The target is a bacterial antitoxin, and the binder is a 92-residue miniprotein.

Target sequence: MGTMEDRIIVNPKIMLGKPVIKGTRITVEVILEKLAAGFTKEEILLDYPRLTEKDVHAVLEYASKLVRKLEPPKYAQTPFAKISR
Starting binder sequence: QEEEEEIEAEVRRIASLLVRAFKNMVRRAIRRLAEEEEEGEEEEEEEAEASLEELEALLARLEALEAYEGGLGEFLRRLASIIRAVRRVMRQ

Predicted structure:
Amino acid sequence: MGTMEDRIIVNPKIMLGKPVIKGTRITVEVILEKLAAGFTKEEILLDYPRLTEKDVHAVLEYASKLVRKLEPPKYAQTPFAKISR
Amino acid sequence: QEEEEEIEAEVRRIASLLVRAFKNMVRRAIRRLAEEEEEGEEEEEEEAEASLEELEALLARLEALEAYEGGLGEFLRRLASIIRAVRRVMRQ
């Protein structure tokens, strides 16, 4: 059942297409910012009581998979750079 | 060209947030293990969890990556390598 993809949704009509936790408008980025600032998982769950531990884990997994998907050397970085004109 | 730079900056920002998040998580794990060793309580000597030495090495790799100012591609390659190690250490 619960893969990270079940918990993270990308919908153009929600937060301008930014990845959010399913059923909320809480973005992956905002949770990463909290973790980077030093908040513990427990503190984050207090601030966002709608979230569960699995949601915070899904944020980390999403960001990690994004990094791995873009990891290939120079070539993989090009698609973003050449698309917009 | 401006959009390309904006996209790369956004990706670099996300990845940097992840590096700092991992640093905080690893530091907490190190602190917990150091406190448990002072109390003389060991769960397991042999394996399933990372040793204090492994956690400290991982933290050093994360700190070095955080200070890295080179190209995004190499930054992401190093981060991807670190991610696998962090998952094993922090799956608990």

Every structure described here is modelled and every outcome is computed; nothing has been measured, so a gain or loss in binding always means a predicted one.

The first variant carries L18I and R28E, both in the binder's first helix. It ranks far lower than the starting design, which remains the current lead. L18 packs on the target's A63, and I18 still does, adding V67. R28 is the sharper change: its side chain hydrogen-bonds to the backbone of the target's G38 and packs on T40, whereas E28 loses both and sits near E42, another negative charge. That repulsion probably contributes to the drop, but the whole pose shifts and the two substitutions are not separated, so L18I may matter too.

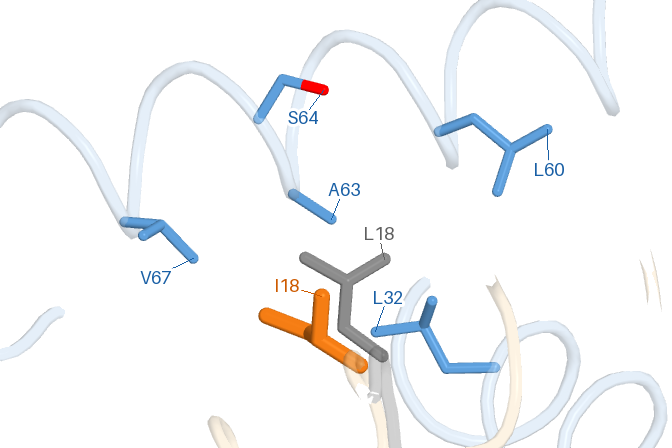
L18I in close-up, with the old side chain in gray, the new one in orange and the target's L32, L60, A63, S64 and V67 in blue. Here and below, any dashes link polar atoms that lie close in one sampled model; some don't hold up in repeat predictions, and the text doesn't count them.

Next come L76F, R77W and L79F, three aromatic substitutions along the binder's third helix. Together they lower the predicted affinity, and the current lead is unchanged. F76 keeps the contacts of L76 with the target's V67 and L70, and F79 stays on V67 as L79 did. W77, however, has no steady partner, where R77 lies against E71. Elsewhere, the binder's I83 loses S64 and V67, and I14 loses E29. A likely reading is that the added bulk disturbs neighbors that were already well placed, though no single substitution can be blamed.

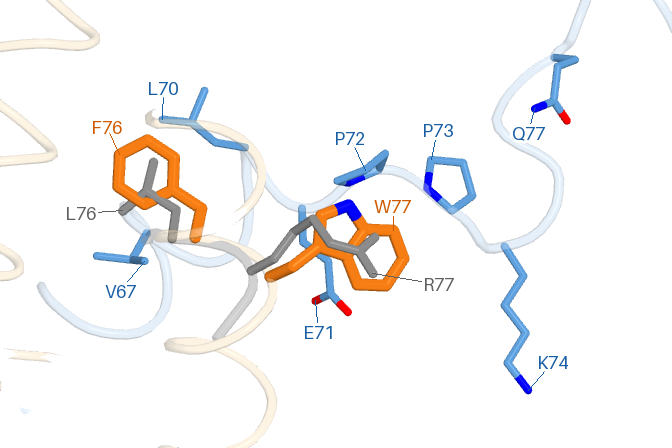
L76F and R77W in close-up, beside the target's V67, L70, E71, P72, P73, K74 and Q77.

F22L, L72I and L76I exchange one hydrophobic side chain for another, the first in helix 1 and the others in helix 3. Computed binding stays about level, and none of the three is carried forward. F22 only grazes the target's L60 and S64, and L22 loses even that. Position 72 has no steady target contact before or after. I76 keeps V67 but exchanges L70 for E71 and P72. Since the side chain at 76 stays greasy and similar in size, it is reasonable that the model sees little difference.

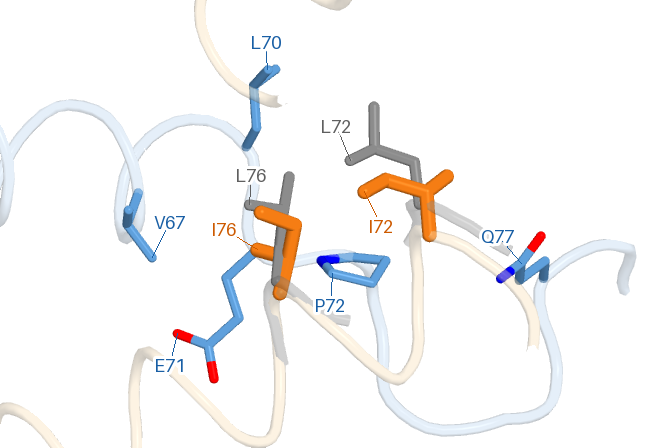
L76I and L72I in close-up, with the target's V67, L70, E71, P72 and Q77.

E38A and E39A remove two negative charges near the far end of the binder's first helix. The variant ranks about the same as the current lead, which stays in place. Neither glutamate has a steady target contact, and neither alanine gains one. With nothing at the interface made or broken, a flat result is what one would expect. It suggests that these two charges do little for predicted binding.

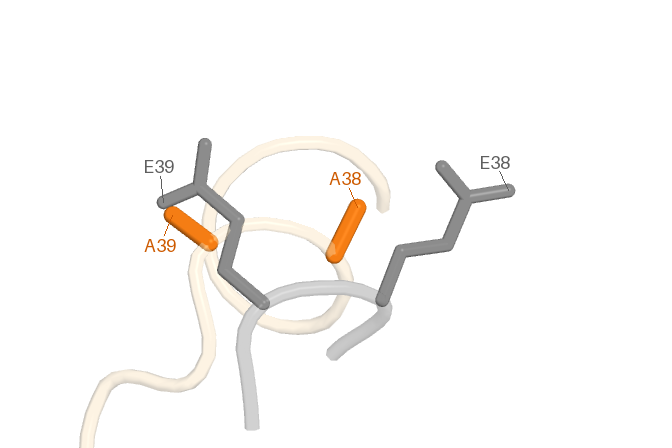
E38A and E39A in close-up, where no target residue lies close enough to be drawn.

I7V and R28N in helix 1 are combined with I83Q in helix 3. Predicted affinity is lower, and the current lead holds. I83 packs on the target's S64 and V67; Q83 stays on S64 and hydrogen-bonds to it, but gives up V67. N28 merely brushes G38 and T40, without the hydrogen bond that R28 makes. V7 adds no more than a light touch on L70. The shorter side chain at 28 and the polar one at 83 each plausibly cost something, and the variant cannot say which costs more.

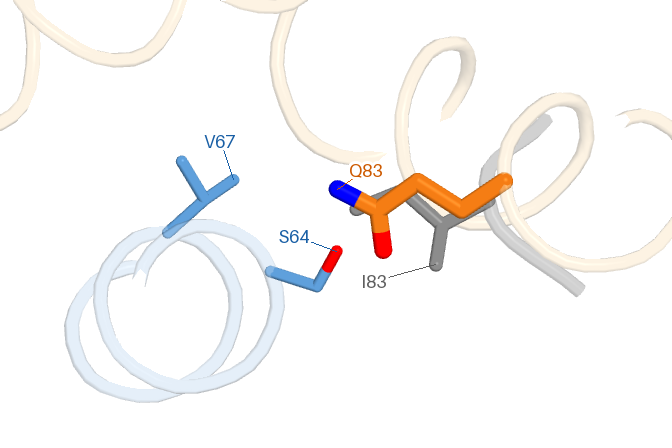
I83Q in close-up, with the target's S64 and V67.

F22P and N24D fall close together in the middle of helix 1. This variant ranks far below the current lead, which is kept. N24 lies where its side chain can hydrogen-bond to the backbone of the target's L35 and A36, while F22 has only slight contact with L60 and S64. The model does not place the altered binder reliably, so its new contacts cannot be read. Proline is a poor fit inside a helix, which may explain much of the fall, but D24 also replaces a neutral amide with a negative charge, and the two effects remain tangled.

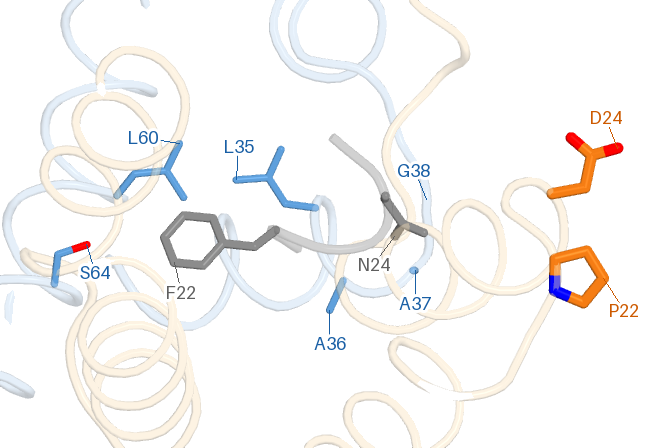
N24D and F22P in close-up, the variant laid onto the earlier design's pose, with the target's L35, A36, A37, G38, L60 and S64.

E37R reverses a charge in helix 1, and R87L removes one in helix 3. Computed binding goes down sharply, leaving the current lead as it was. Position 37 has no steady target contact with either residue. R87, by contrast, forms a salt bridge with the target's E61, although it also lies near the like-charged R68. L87 reaches nothing steadily. Losing the salt bridge is the most visible change at the interface and a plausible main cause, but the charge reversal at 37 is not ruled out.

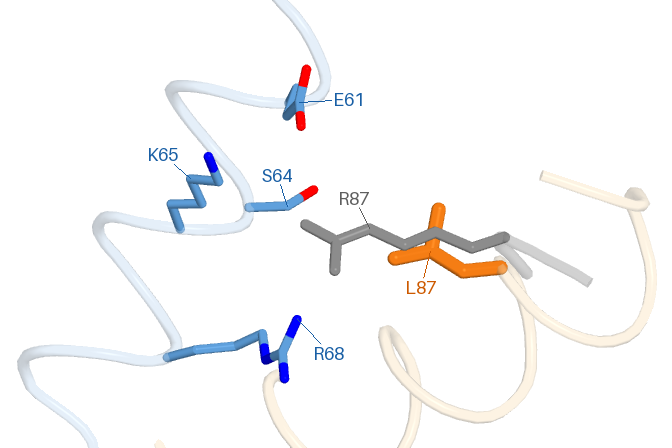
R87L in close-up, with the target's E61, S64, K65 and R68.

R77D and R84Q both take positive charge away from helix 3. The variant ranks lower, and neither substitution is adopted. R77 packs on the target's E71; D77 puts a negative charge beside that negative residue. R84 sits near the target's R68, a like-charge pairing that Q84 removes without gaining a steady contact of its own. The new repulsion at 77 probably outweighs any relief at 84, although the pair is tested only together.

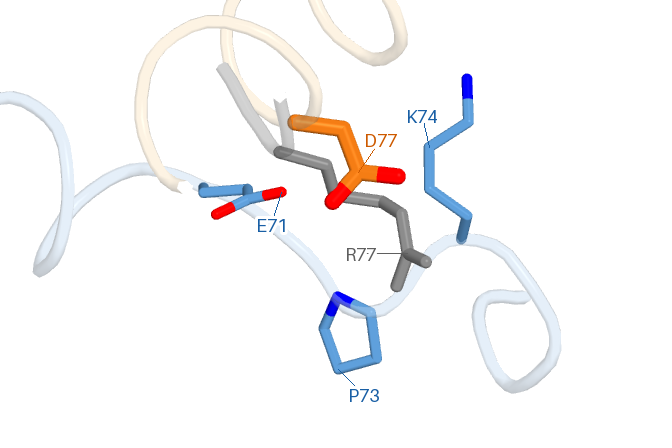
R77D in close-up, with the target's E71, P73 and K74.

L18R places a charge in helix 1, and A80D places one in helix 3. Predicted affinity is far lower, so the current lead stands. L18 packs on the target's A63, a small nonpolar residue, and A80 packs on E71. No dependable pose emerges for the variant, so the fate of either contact is unknown. An arginine is a poor match for a nonpolar contact, and an aspartate at 80 would bring negative charge toward E71; either could account for the loss.

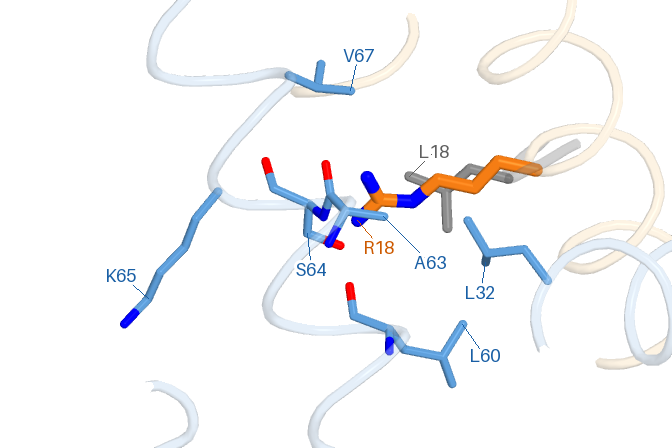
L18R in close-up, the variant laid onto the earlier design's pose, with the target's L32, L60, A63, S64, K65 and V67.

L17G strips a side chain from helix 1, while R84K keeps the positive charge at its place in helix 3. The result is a large fall in the computed ranking, and the current lead does not change. L17 packs on the target's L32, E33 and A36, a broad contact for one residue. Glycine has no side chain to replace it and also tends to loosen a helix. The variant's pose is unreliable, but L17G looks the likelier culprit, since R84K is a mild exchange near R68.

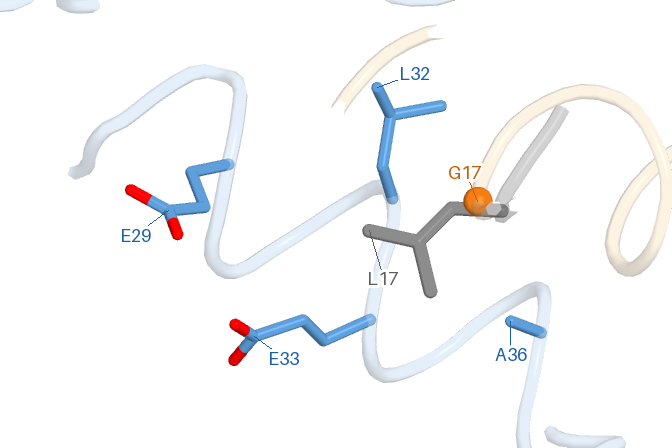
L17G in close-up, with the target's E29, L32, E33 and A36.

E4S, near the start of helix 1, is paired with L79V in helix 3. Computed binding is about the same, and the current lead is retained without them. V79 still packs on the target's V67, as L79 does. E4 makes only slight contact with K82, and S4 makes none that lasts. The unchanged I14 moves from E29 to L32 and A63. Because valine preserves the nonpolar contact at 79, a near-neutral result is unsurprising.

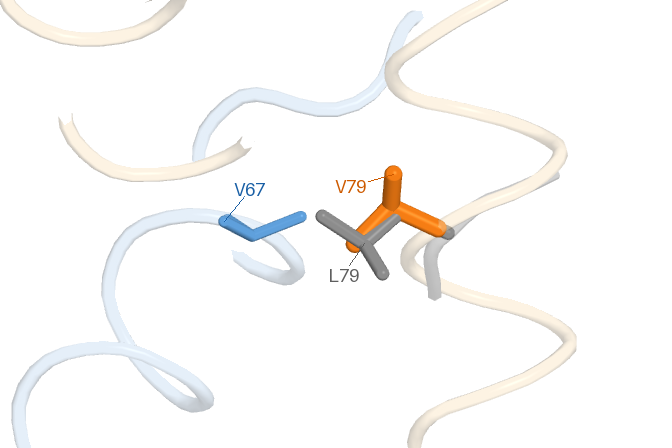
L79V in close-up, with the target's V67.

L18F, R20E and N24D all alter the face of helix 1 that meets the target. The variant ranks far lower, and the current lead carries on unaltered. Before the change, L18 packs on A63, R20 on A36, and N24 hydrogen-bonds to the backbone of L35 and A36. Afterward the model offers no trustworthy placement. The larger ring at 18, the reversed charge at 20 and the lost amide at 24 are all possible causes, and nothing here tells them apart.

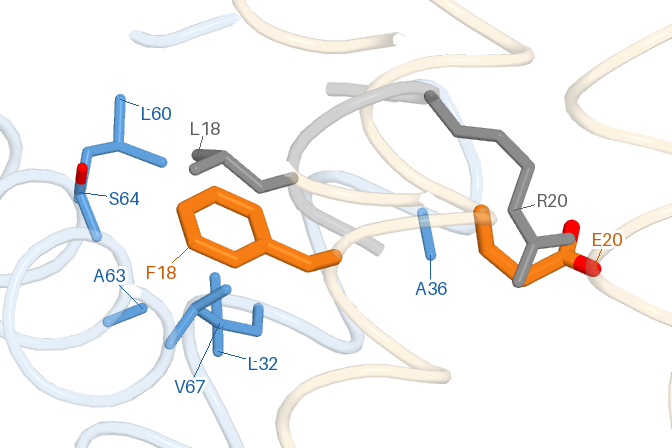
L18F and R20E in close-up, with the target's L32, A36, L60, A63, S64 and V67.

E3L and L18S again touch helix 1, one near its start and one at the interface. Predicted affinity drops a long way, and the current lead remains. E3 has no steady target contact, whereas L18 packs on A63. Serine is smaller and polar, so it would fill that nonpolar contact poorly. This makes L18S the more probable cause, though the binder's pose is again uncertain and E3L is not tested alone.

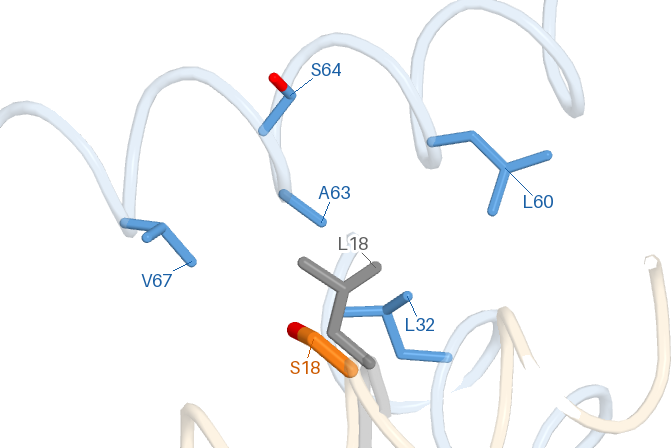
L18S in close-up, with the target's L32, L60, A63, S64 and V67.

Q1S changes the binder's first residue, in a loop, and V11I adds a little bulk in helix 1. The variant ranks higher, so both substitutions are carried forward and it becomes the current lead. Position 1 has no steady target contact in either form. V11 packs on the target's L70; I11 keeps that contact and adds F80. The slightly larger nonpolar side chain offers a sensible explanation for the gain, with the reservation that Q1S came along with it.

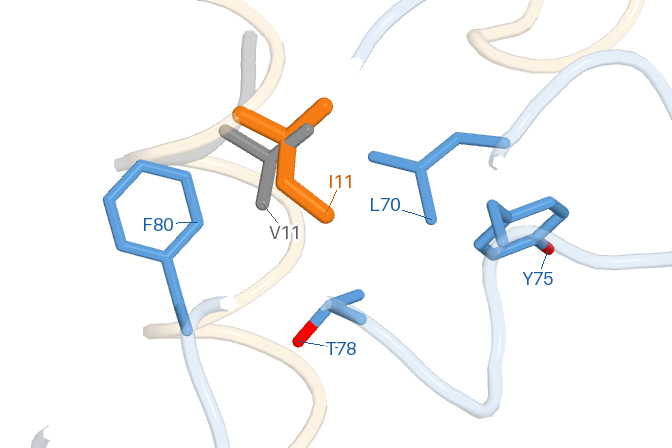
V11I in close-up, with the target's L70, Y75, T78 and F80.

F22M in helix 1, A80M in helix 3 and Q92I in the closing loop are tried on this new lead. Computed binding goes down, and none of them is kept. M80 holds the contact that A80 has with the target's E71 and adds V67 and R68. F22 just touches S64, and M22 has no steady contact; position 92 grazes E61 before and after. The contacts do not explain the loss: on paper the interface grows at 80, yet the ranking falls.

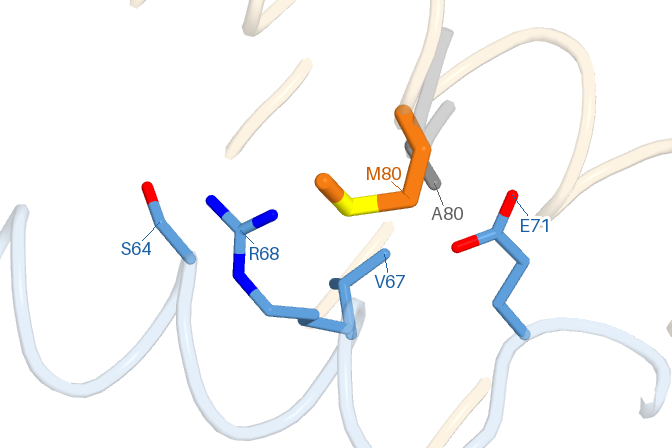
A80M in close-up, with the target's S64, V67, R68 and E71.

L18V and N24S in helix 1 are joined by E74Y in helix 3. This variant ranks far below the current lead, which is unchanged. L18 packs on A63, N24 hydrogen-bonds to the backbone of L35 and A36, and E74 has no steady target contact. No reliable pose is available for the replacements. Valine is shorter than leucine, and serine is shorter than asparagine, so both may fall short of what the originals reach, but the three changes cannot be weighed separately.

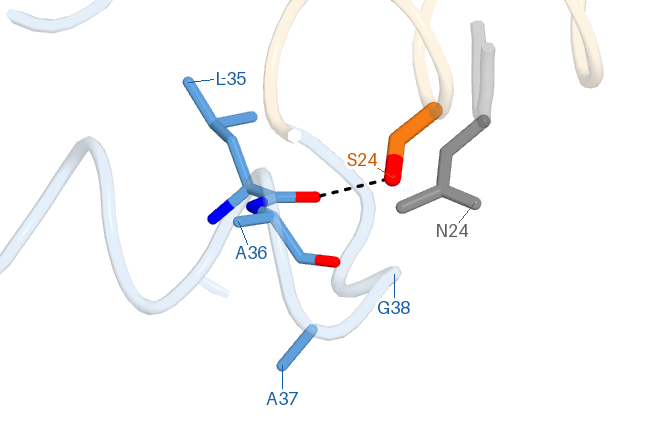
N24S in close-up, with the target's L35, A36, A37 and G38.

E4P and E8A lie near the start of helix 1, and I14F lies further along it. Predicted affinity is higher, and all three substitutions pass into a new current lead. Positions 4 and 8 have no steady target contact before or after. I14 packs only on E29, while F14 packs on the target's V28, L32, A63 and L66; L17 loses A36 in the process. A large aromatic side chain meeting four nonpolar residues is a likely source of the gain, though E4P and E8A may also contribute.

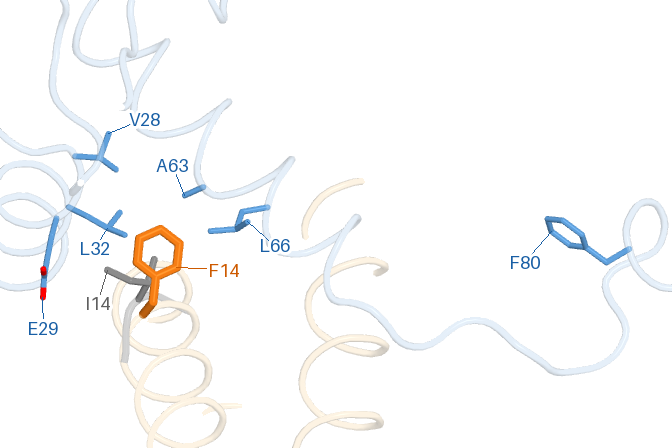
I14F in close-up, with the target's V28, E29, L32, A63, L66 and F80.

F14H and N24L then alter two contact positions in helix 1. The variant ranks far lower, and the current lead keeps F14 and N24. H14 packs on E29 and hydrogen-bonds to it, but abandons V28, L32, A63 and L66. L24 packs on A36 and loses the hydrogen bond to the backbone of L35 and A36. One polar contact seems a poor exchange for four nonpolar ones, and leucine cannot form the side-chain hydrogen bond that asparagine does. Both losses probably count, in unknown proportion.

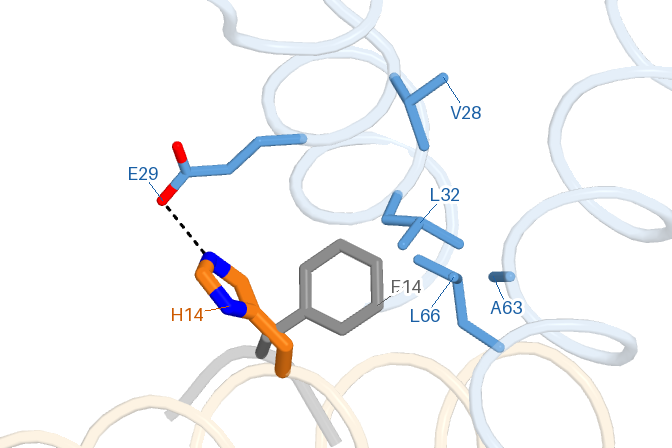
F14H in close-up, with the target's V28, E29, L32, A63 and L66.

The best design overall is therefore the lead that holds Q1S, E4P, E8A, V11I and I14F, and it ranks higher than the starting design.

Final binder sequence: SEEPEEIAAEIRRFASLLVRAFKNMVRRAIRRLAEEEEEGEEEEEEEAEASLEELEALLARLEALEAYEGGLGEFLRRLASIIRAVRRVMRQ

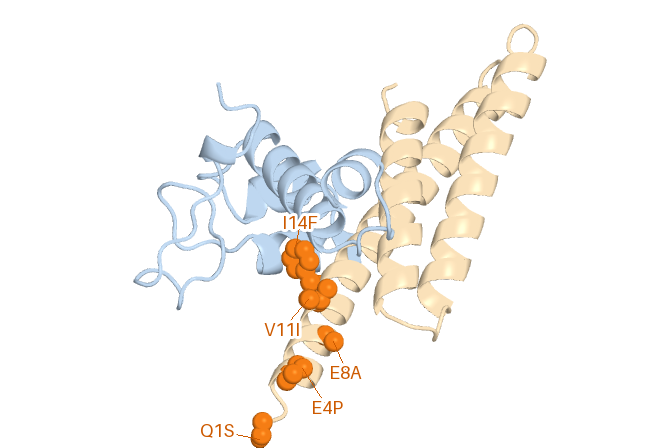
The whole final complex, with the target in pale blue, the binder in pale orange and the side chains that differ from the start as orange spheres.

What the predictions favor for this target is a first helix that presents a nonpolar face with a few exact polar contacts. Position 14 does best with a large aromatic side chain against V28, L32, A63 and L66; histidine there accompanies a large loss. Position 11 favors isoleucine, which packs on L70. Leucine at 17 covers L32 and E33, and replacing it with glycine coincides with a steep fall. Leucine at 18 looks hard to replace: isoleucine, valine, phenylalanine, serine and arginine all appear in variants that rank far lower, though always beside another substitution.

Two polar positions in that helix also deserve protection. N24 hydrogen-bonds to the backbone of L35 and A36, and every variant with aspartate, serine or leucine there falls far behind, again never in isolation. R28 does the same for the backbone of G38, and both glutamate and asparagine accompany losses.

The third helix is more forgiving where the replacement stays nonpolar and similar in size: isoleucine at 76 and valine at 79 are close to neutral, while phenylalanine at both, together with R77W, ranks lower. Isoleucine at 83 suits S64 and V67 better than glutamine appears to. Near the target's acidic E61 and E71, the predictions favor keeping arginine at 87 and 77 and avoiding added negative charge. Small alanine at 80 is the safer choice, since methionine gains contacts without a better ranking. Positions that never reach the target, such as 38 and 39, offer little to gain. The broad lesson, held with the caution that combined substitutions require, is to fill the nonpolar surface generously at 11 and 14, and to leave alone the side chains that already fit.